# Side-chain swaps in a minibinder against a DUF4240 domain-containing protein

The target is a DUF4240 domain-containing protein from a Planctomycetota bacterium.

Target sequence: MTKDEFWALITLLDAQALDSEVEDGEADPVTEPLIKALASLPEQEITAFDDLMSEFLYDLDGEAWAQHAGVSGQFEDLFLYCRCVVVASGREAYAGVFSDPTAMPAGMEFERLLDVPALAWKRKTGQEYEHTPKYSLEMRANQENWSY

Starting binder sequence: MSRKEAKKQGTERFIKIIDKIQEELDKFFAENPDLTLEQLEIVGLVSNGFIRRIKRVLNKAKKSKNPEKYLAELDDLNEKGIKQFAKNLKKIVQ

Predicted structure:
Amino acid sequence: MTKDEFWALITLLDAQALDSEVEDGEADPVTEPLIKALASLPEQEITAFDDLMSEFLYDLDGEAWAQHAGVSGQFEDLFLYCRCVVVASGREAYAGVFSDPTAMPAGMEFERLLDVPALAWKRKTGQEYEHTPKYSLEMRANQENWSY
Amino acid sequence: MSRKEAKKQGTERFIKIIDKIQEELDKFFAENPDLTLEQLEIVGLVSNGFIRRIKRVLNKAKKSKNPEKYLAELDDLNEKGIKQFAKNLKKIVQ
Repeated sequence: MTKDEFWALITLLDAQALDSEVEDGEADPVTEPLIKALASLPEQEITAFDDLMSEFLYDLDGEAWAQHAGVSGQFEDLFLYCRCVVVASGREAYAGVFSDPTAMPAGMEFERLLDVPALAWKRKTGQEYEHTPKYSLEMRANQENWSY
Repeated sequence: MSRKEAKKQGTERFIKIIDKIQEELDKFFAENPDLTLEQLEIVGLVSNGFIRRIKRVLNKAKKSKNPEKYLAELDDLNEKGIKQFAKNLKKIVQ
């Protein structure tokens, strides 16, 4: 999977509904078109999507973005959820935030993105997803982007 | 392990973690009686973010063919996750 293909798949998210709520156990209408499209691809495309997603999230793991994420930048769960909004917002929004950290969507959260590869894998194979993504999602894992 | 047993064990672990979160919140509020409205809002955001992480792991444990992995993750949340949660509460007032 190329980066261009990754971003094309991201356009299947309903970007206008990222802040919507989904009841426990119900299908998520925001992620469902993306999950369905991934499940129609070969299995290796699902794991490649997950690796690219982890790379884009890892590249936003830095104090520059944390400092402009408001309260979200101070707490590991909230910072990850905020970075997920940037990825889910698409290629142009991501490039804008990457080049200008003041554009971080402070206070916004979209952690449902994190479940997409596993849900697509289950849909396609009926099996549990066991792939570990290429990049760590932990806060401060990208050590060169932090002075502390 | 059967799906019924996995749901039972997952729910038991979730309840224990929620009880520990409540214990940490009770302790935090007792130690900090004069929180601002902004600080109270942040307590809510931090707590809900952590609970949402725990719920995602619980849902995987209930649906997985191999729930033992996710039950072990809940055990880590009950120990290491709670310790980090307590540290995060302290950051709100520092």

All structures and binding changes described here are computed predictions, not experimental observations.

Step 1. The swaps L45K, V46I and K69I are made together. Binder Leu45 grazes target Val71 and Leu78, Val46 rests on target Phe75, and Lys69 brushes target Tyr129 and Glu130. Predicted affinity falls, and the starting binder remains the parent sequence. Lys45 forms a salt bridge with target Glu109 and a hydrogen bond to the Gly107 backbone. Ile46 stays on Phe75, while Ile69 has no lasting contact. Binder Ile92 loses Phe75 and Tyr70 loses target Glu128, which may outweigh the gains, but no single swap can be blamed.

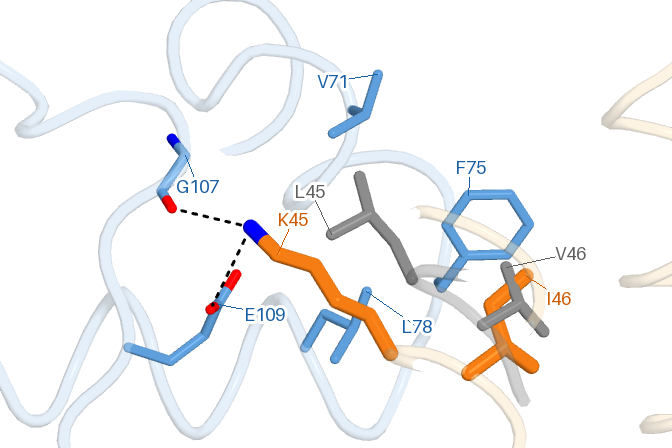
L45K and V46I near target Val71, Phe75, Leu78, Gly107 and Glu109, with old side chains in gray, new ones in orange and target residues in blue. These views use one predicted model apiece and draw its polar contacts as dashes; only those that persist from model to model count as bonds in the text.

Step 2. K55R replaces a binder lysine that only skims target Asp24. Predicted binding is essentially unchanged, and the swap is not kept. Arg55 forms a salt bridge with Asp24. The charge is the same as before, and an ion pair at the margin of the interface may add little in competition with water.

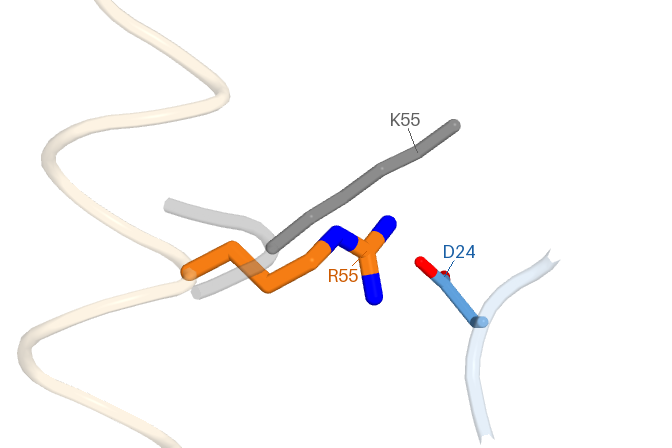
K55R with target Asp24.

Step 3. L45K is paired with K65G. Binder Leu45 lightly touches target Val71 and Leu78, and Lys65, in a loop, hydrogen-bonds to the target Gly126 backbone. Predicted affinity holds about level, so the parent sequence stays. The binder shifts, with Lys45 lying against target Leu78 and pairing with Glu109, and the Gly65 backbone bonding to target Glu130. Binder Tyr70 loses target Glu128 as Lys63 settles against it, so gains and losses plausibly cancel.

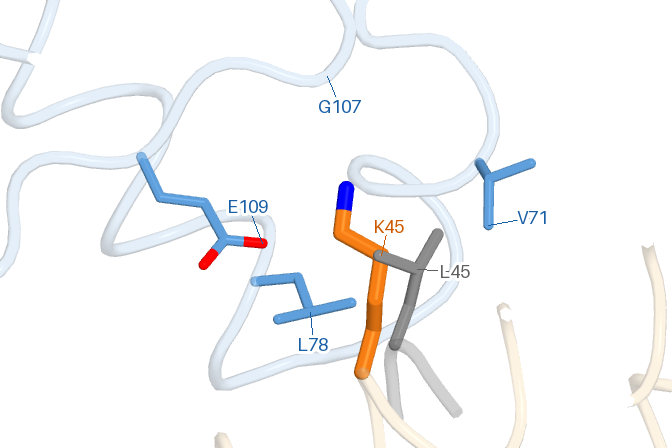
L45K with target Val71, Leu78, Gly107 and Glu109.

Step 4. Q84Y alters a glutamine in the binder's third helix that lies against target Glu76. Predicted binding is sharply reduced, and the swap is dropped. The variant cannot be placed reliably on the target, so its contacts are unknown. The position may depend on glutamine's particular combination of size, flexibility and neutral polarity.

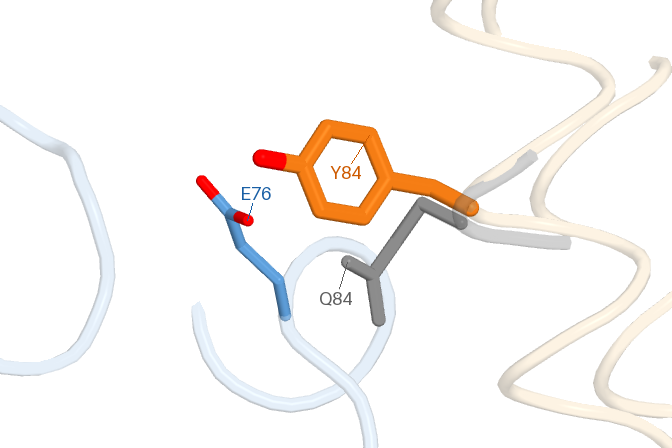
Q84Y with target Glu76.

Step 5. R56H replaces an arginine in the binder's second helix that rests against target Glu111. Predicted affinity falls, and the arginine is retained. His56 hydrogen-bonds to target Asp115, but the binder moves and its Arg52 loses the salt bridges to target Glu109 and Glu111. Shorter and mostly uncharged, histidine probably suits this acidic surface less well.

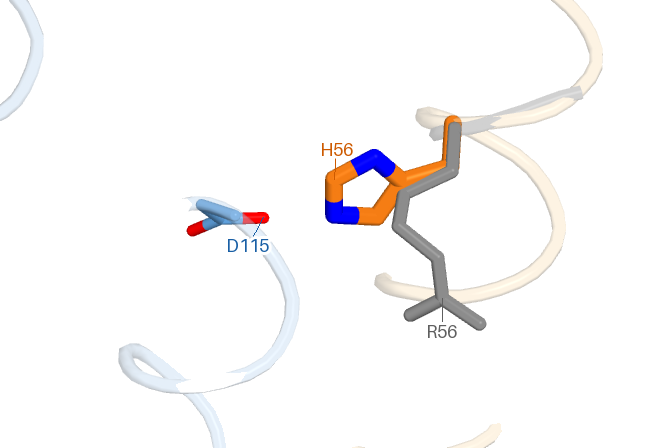
R56H with target Asp115, the old binder superimposed on the new pose.

Step 6. R52H, R53F and Q84E are combined. Binder Arg52 forms salt bridges with target Glu109 and Glu111, Arg53 lies against and pairs with target Asp77, and Gln84 touches target Glu76. A steep fall in predicted affinity follows, and the parent sequence stands. No dependable binding geometry emerges. Removing positive charges and adding a negative one opposite acidic residues is a likely cause, although the swaps cannot be separated.

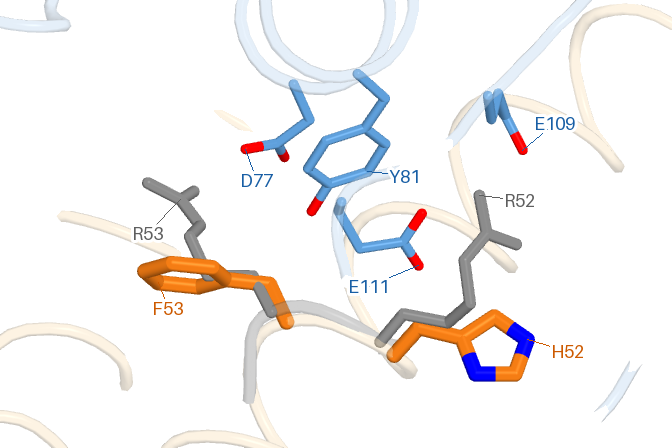
R53F and R52H, overlaid on the parent's pose, with target Asp77, Tyr81, Glu109 and Glu111.

Step 7. F28L and E73A change binder residues in the first and third helices, neither in steady contact with the target. Predicted binding is improved, and this variant becomes the parent sequence. The new side chains also stay clear of the target. Elsewhere, binder Lys91 gains a hydrogen bond to the target Gln74 backbone, and Tyr70 no longer rests on target Glu128. The contacts do not clearly explain the gain, which might reflect altered helix packing or less negative charge facing an acidic target.

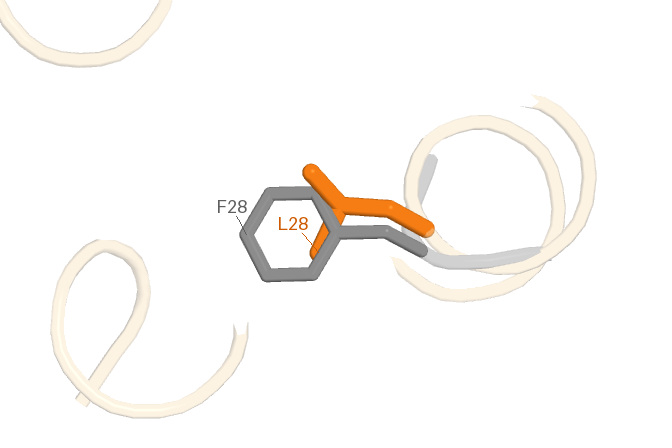
F28L, with no target residue near enough to draw.

Step 8. V46K, K65Y and Q84H are introduced together. Binder Val46 sits on target Phe75, the Lys65 backbone now bonds to target Glu130, and Gln84 touches and hydrogen-bonds to target Glu76. Predicted affinity falls heavily, and none is kept. The modelled complex is too uncertain to read. A charge against the Phe75 ring could be costly, but the swap at position 84 or 65 could also be responsible.

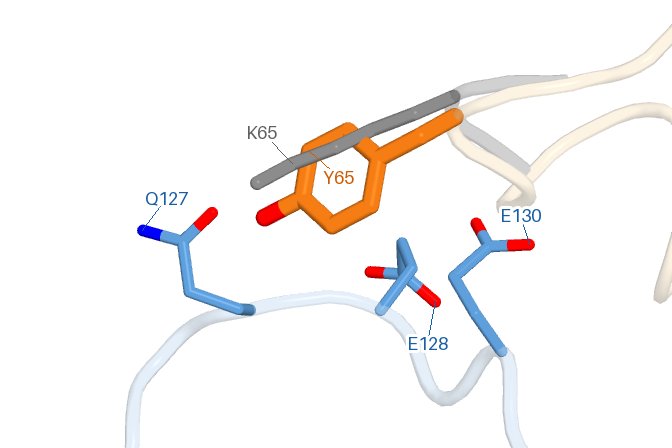
K65Y, overlaid on the parent's pose, with target Gln127, Glu128 and Glu130.

Step 9. L45M accompanies I92Q. Binder Leu45 just reaches target Leu78, and Ile92 presses against target Phe75. The pair greatly reduces predicted binding and is discarded. The variant has no well-defined placement. A polar amide at position 92 may weaken the hydrophobic cover over Phe75, though a contribution from Met45 cannot be excluded.

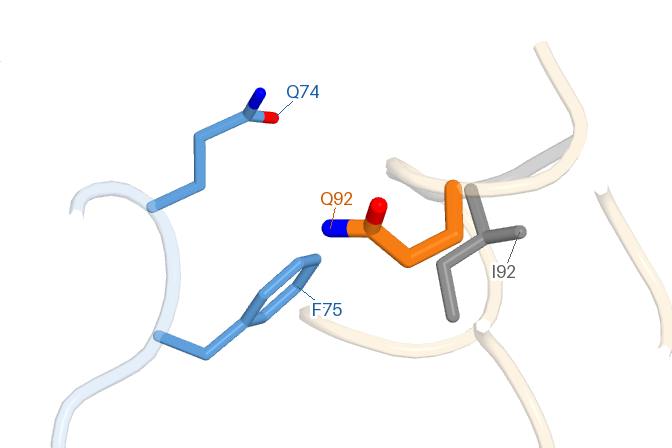
I92Q, overlaid on the parent's pose, with target Gln74 and Phe75.

Step 10. K91Q replaces a binder lysine that lies along target Phe75 and hydrogen-bonds to the target Gln74 backbone. Predicted affinity rises, and the swap enters the parent sequence. Gln91 keeps the Phe75 contact, and a neutral side chain may be easier to accommodate beside that ring. Binder Gln84 also loses its hold on target Glu76, so losing that contact is unlikely to explain step 4 by itself.

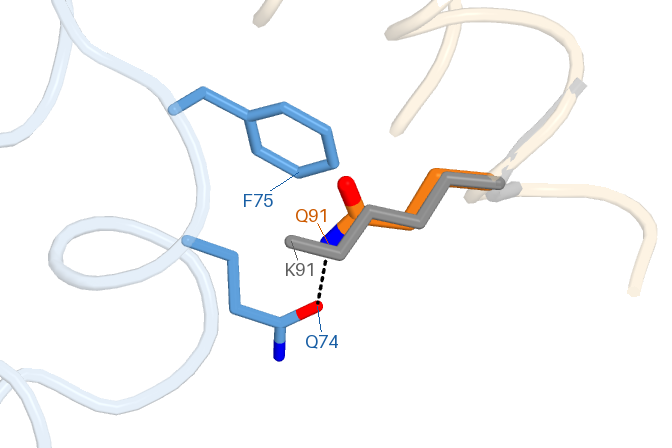
K91Q with target Gln74 and Phe75.

Step 11. I42R and Q84E are applied together. Binder Ile42 nestles against target Val71 and Phe75, while Gln84 now only grazes target Glu76. Predicted binding is strongly reduced, leaving the parent sequence in place. No trustworthy arrangement of the complex is found. Arginine would bring a charge into a hydrophobic patch and glutamate would face another acid, so either could account for the loss.

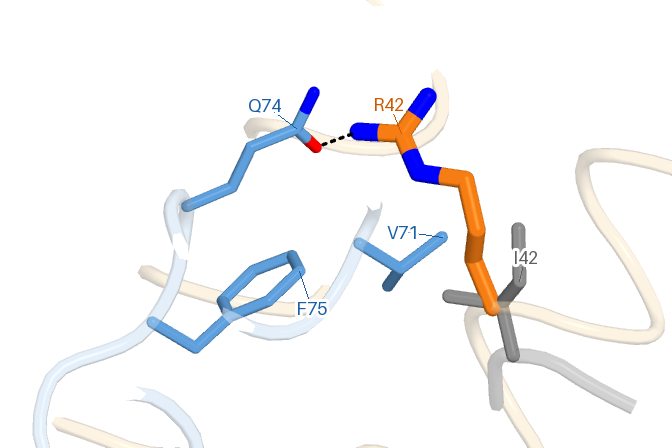
I42R with target Val71, Gln74 and Phe75.

Step 12. L45K is made alone, at a binder leucine in slight contact with target Leu78. Predicted affinity falls, and leucine stays. Lys45 lies against Leu78 and pairs with target Glu109, while binder Arg52 loses its own salt bridge to Glu109. The lysine may simply compete for that partner here. It also brings no net gain in steps 1 and 3, where that loss is not seen, suggesting that its salt bridge does little to repay the removal of a hydrophobic residue.

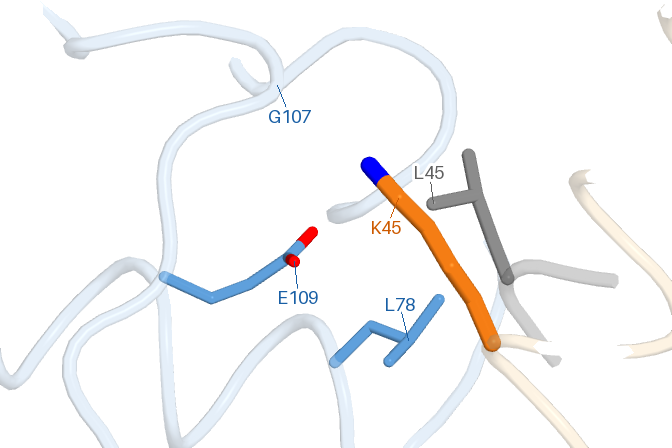
L45K with target Leu78, Gly107 and Glu109.

Step 13. I18M, N48S and K62M alter the binder's first and second helices at positions with no persistent target contact. Predicted binding is improved, and all are carried into the parent sequence. The new residues likewise make no steady contact, but binder Arg52 now rests against target Tyr81. A small adjustment of the second helix could be responsible, though no individual swap can be credited.

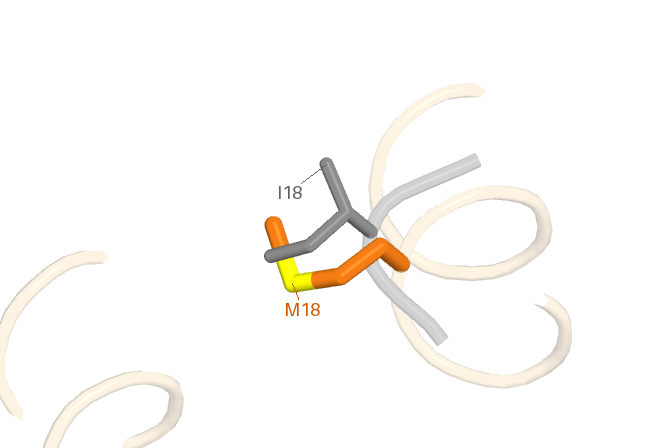
I18M, with no target residue close enough to show.

Step 14. K7Q changes a lysine in the binder's first helix that has no regular contact with the target. Predicted affinity stays about the same, and the swap is not adopted. Gln7 makes no steady contact either, so this charge probably matters little to the interface.

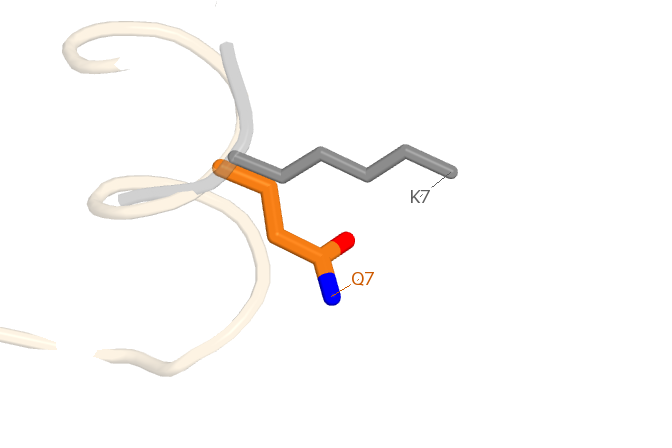
K7Q, with no target residue within drawing range.

Step 15. L45F, K69N and Q84L are combined. Binder Leu45, Lys69 and Gln84 lightly touch target Leu78, Thr132 and Glu76, respectively. The result is a large fall in predicted affinity, and the parent sequence is retained. The binder's position cannot be resolved reliably. Phe45 may crowd the interface, or position 84 may again resist replacement, but such faint original contacts do not explain the size of the loss.

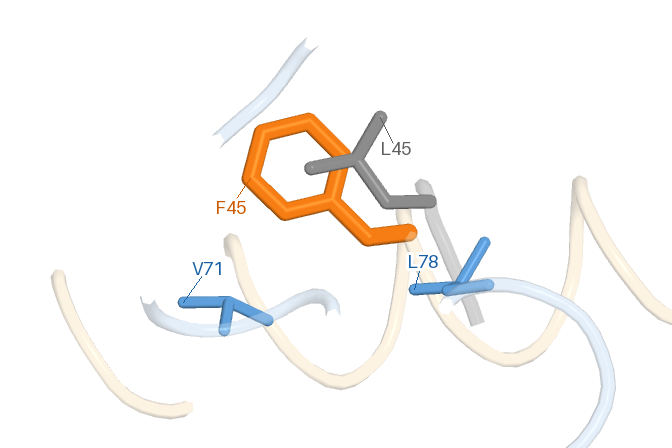
L45F with target Val71 and Leu78.

The best design is the parent sequence from step 13, carrying I18M, F28L, N48S, K62M, E73A and K91Q. Its predicted binding is greatly improved over the start, and its interface is modelled with confidence.

Final binder sequence: MSRKEAKKQGTERFIKIMDKIQEELDKLFAENPDLTLEQLEIVGLVSSGFIRRIKRVLNKAMKSKNPEKYLAALDDLNEKGIKQFAKNLKQIVQ

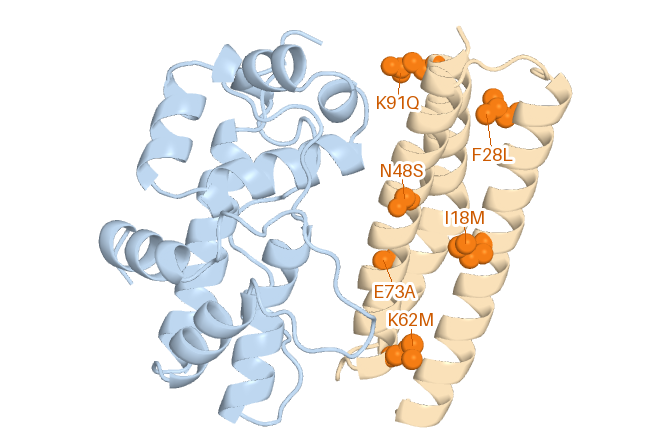
The final complex, with the target in pale blue, the binder in pale orange and side chains that differ from the start as orange spheres.

The predictions favor a binder that covers target Phe75 with hydrophobic side chains at positions 42, 46 and 92, with Ile42 also reaching target Val71. Neutral polar residues complete this patch: binder Asn88 and Gln91 touch the ring while hydrogen-bonding to target Glu76 and Gln74, respectively.

The neighboring acidic surface favors long, positively charged side chains. Binder Arg52 pairs with target Glu109 and Glu111 and rests on Tyr81, Arg53 pairs with Glu76 and Asp77, and Arg56 pairs with Asp115 and lies against Leu114. The backbone at binder Gly49 and Phe50 bonds to target Tyr81 and Asp77, and binder residues 63 to 65 engage target Glu128 and Glu130.

The predictions argue against histidine at binder position 56, lysine at 45 and any of the tested replacements for Gln84, although only tyrosine is tried alone there. Combined swaps also caution against losing Arg52 and Arg53 or making positions 42, 46 or 92 charged or polar. Added salt bridges do not by themselves raise predicted affinity, whereas swaps away from the contact surface can.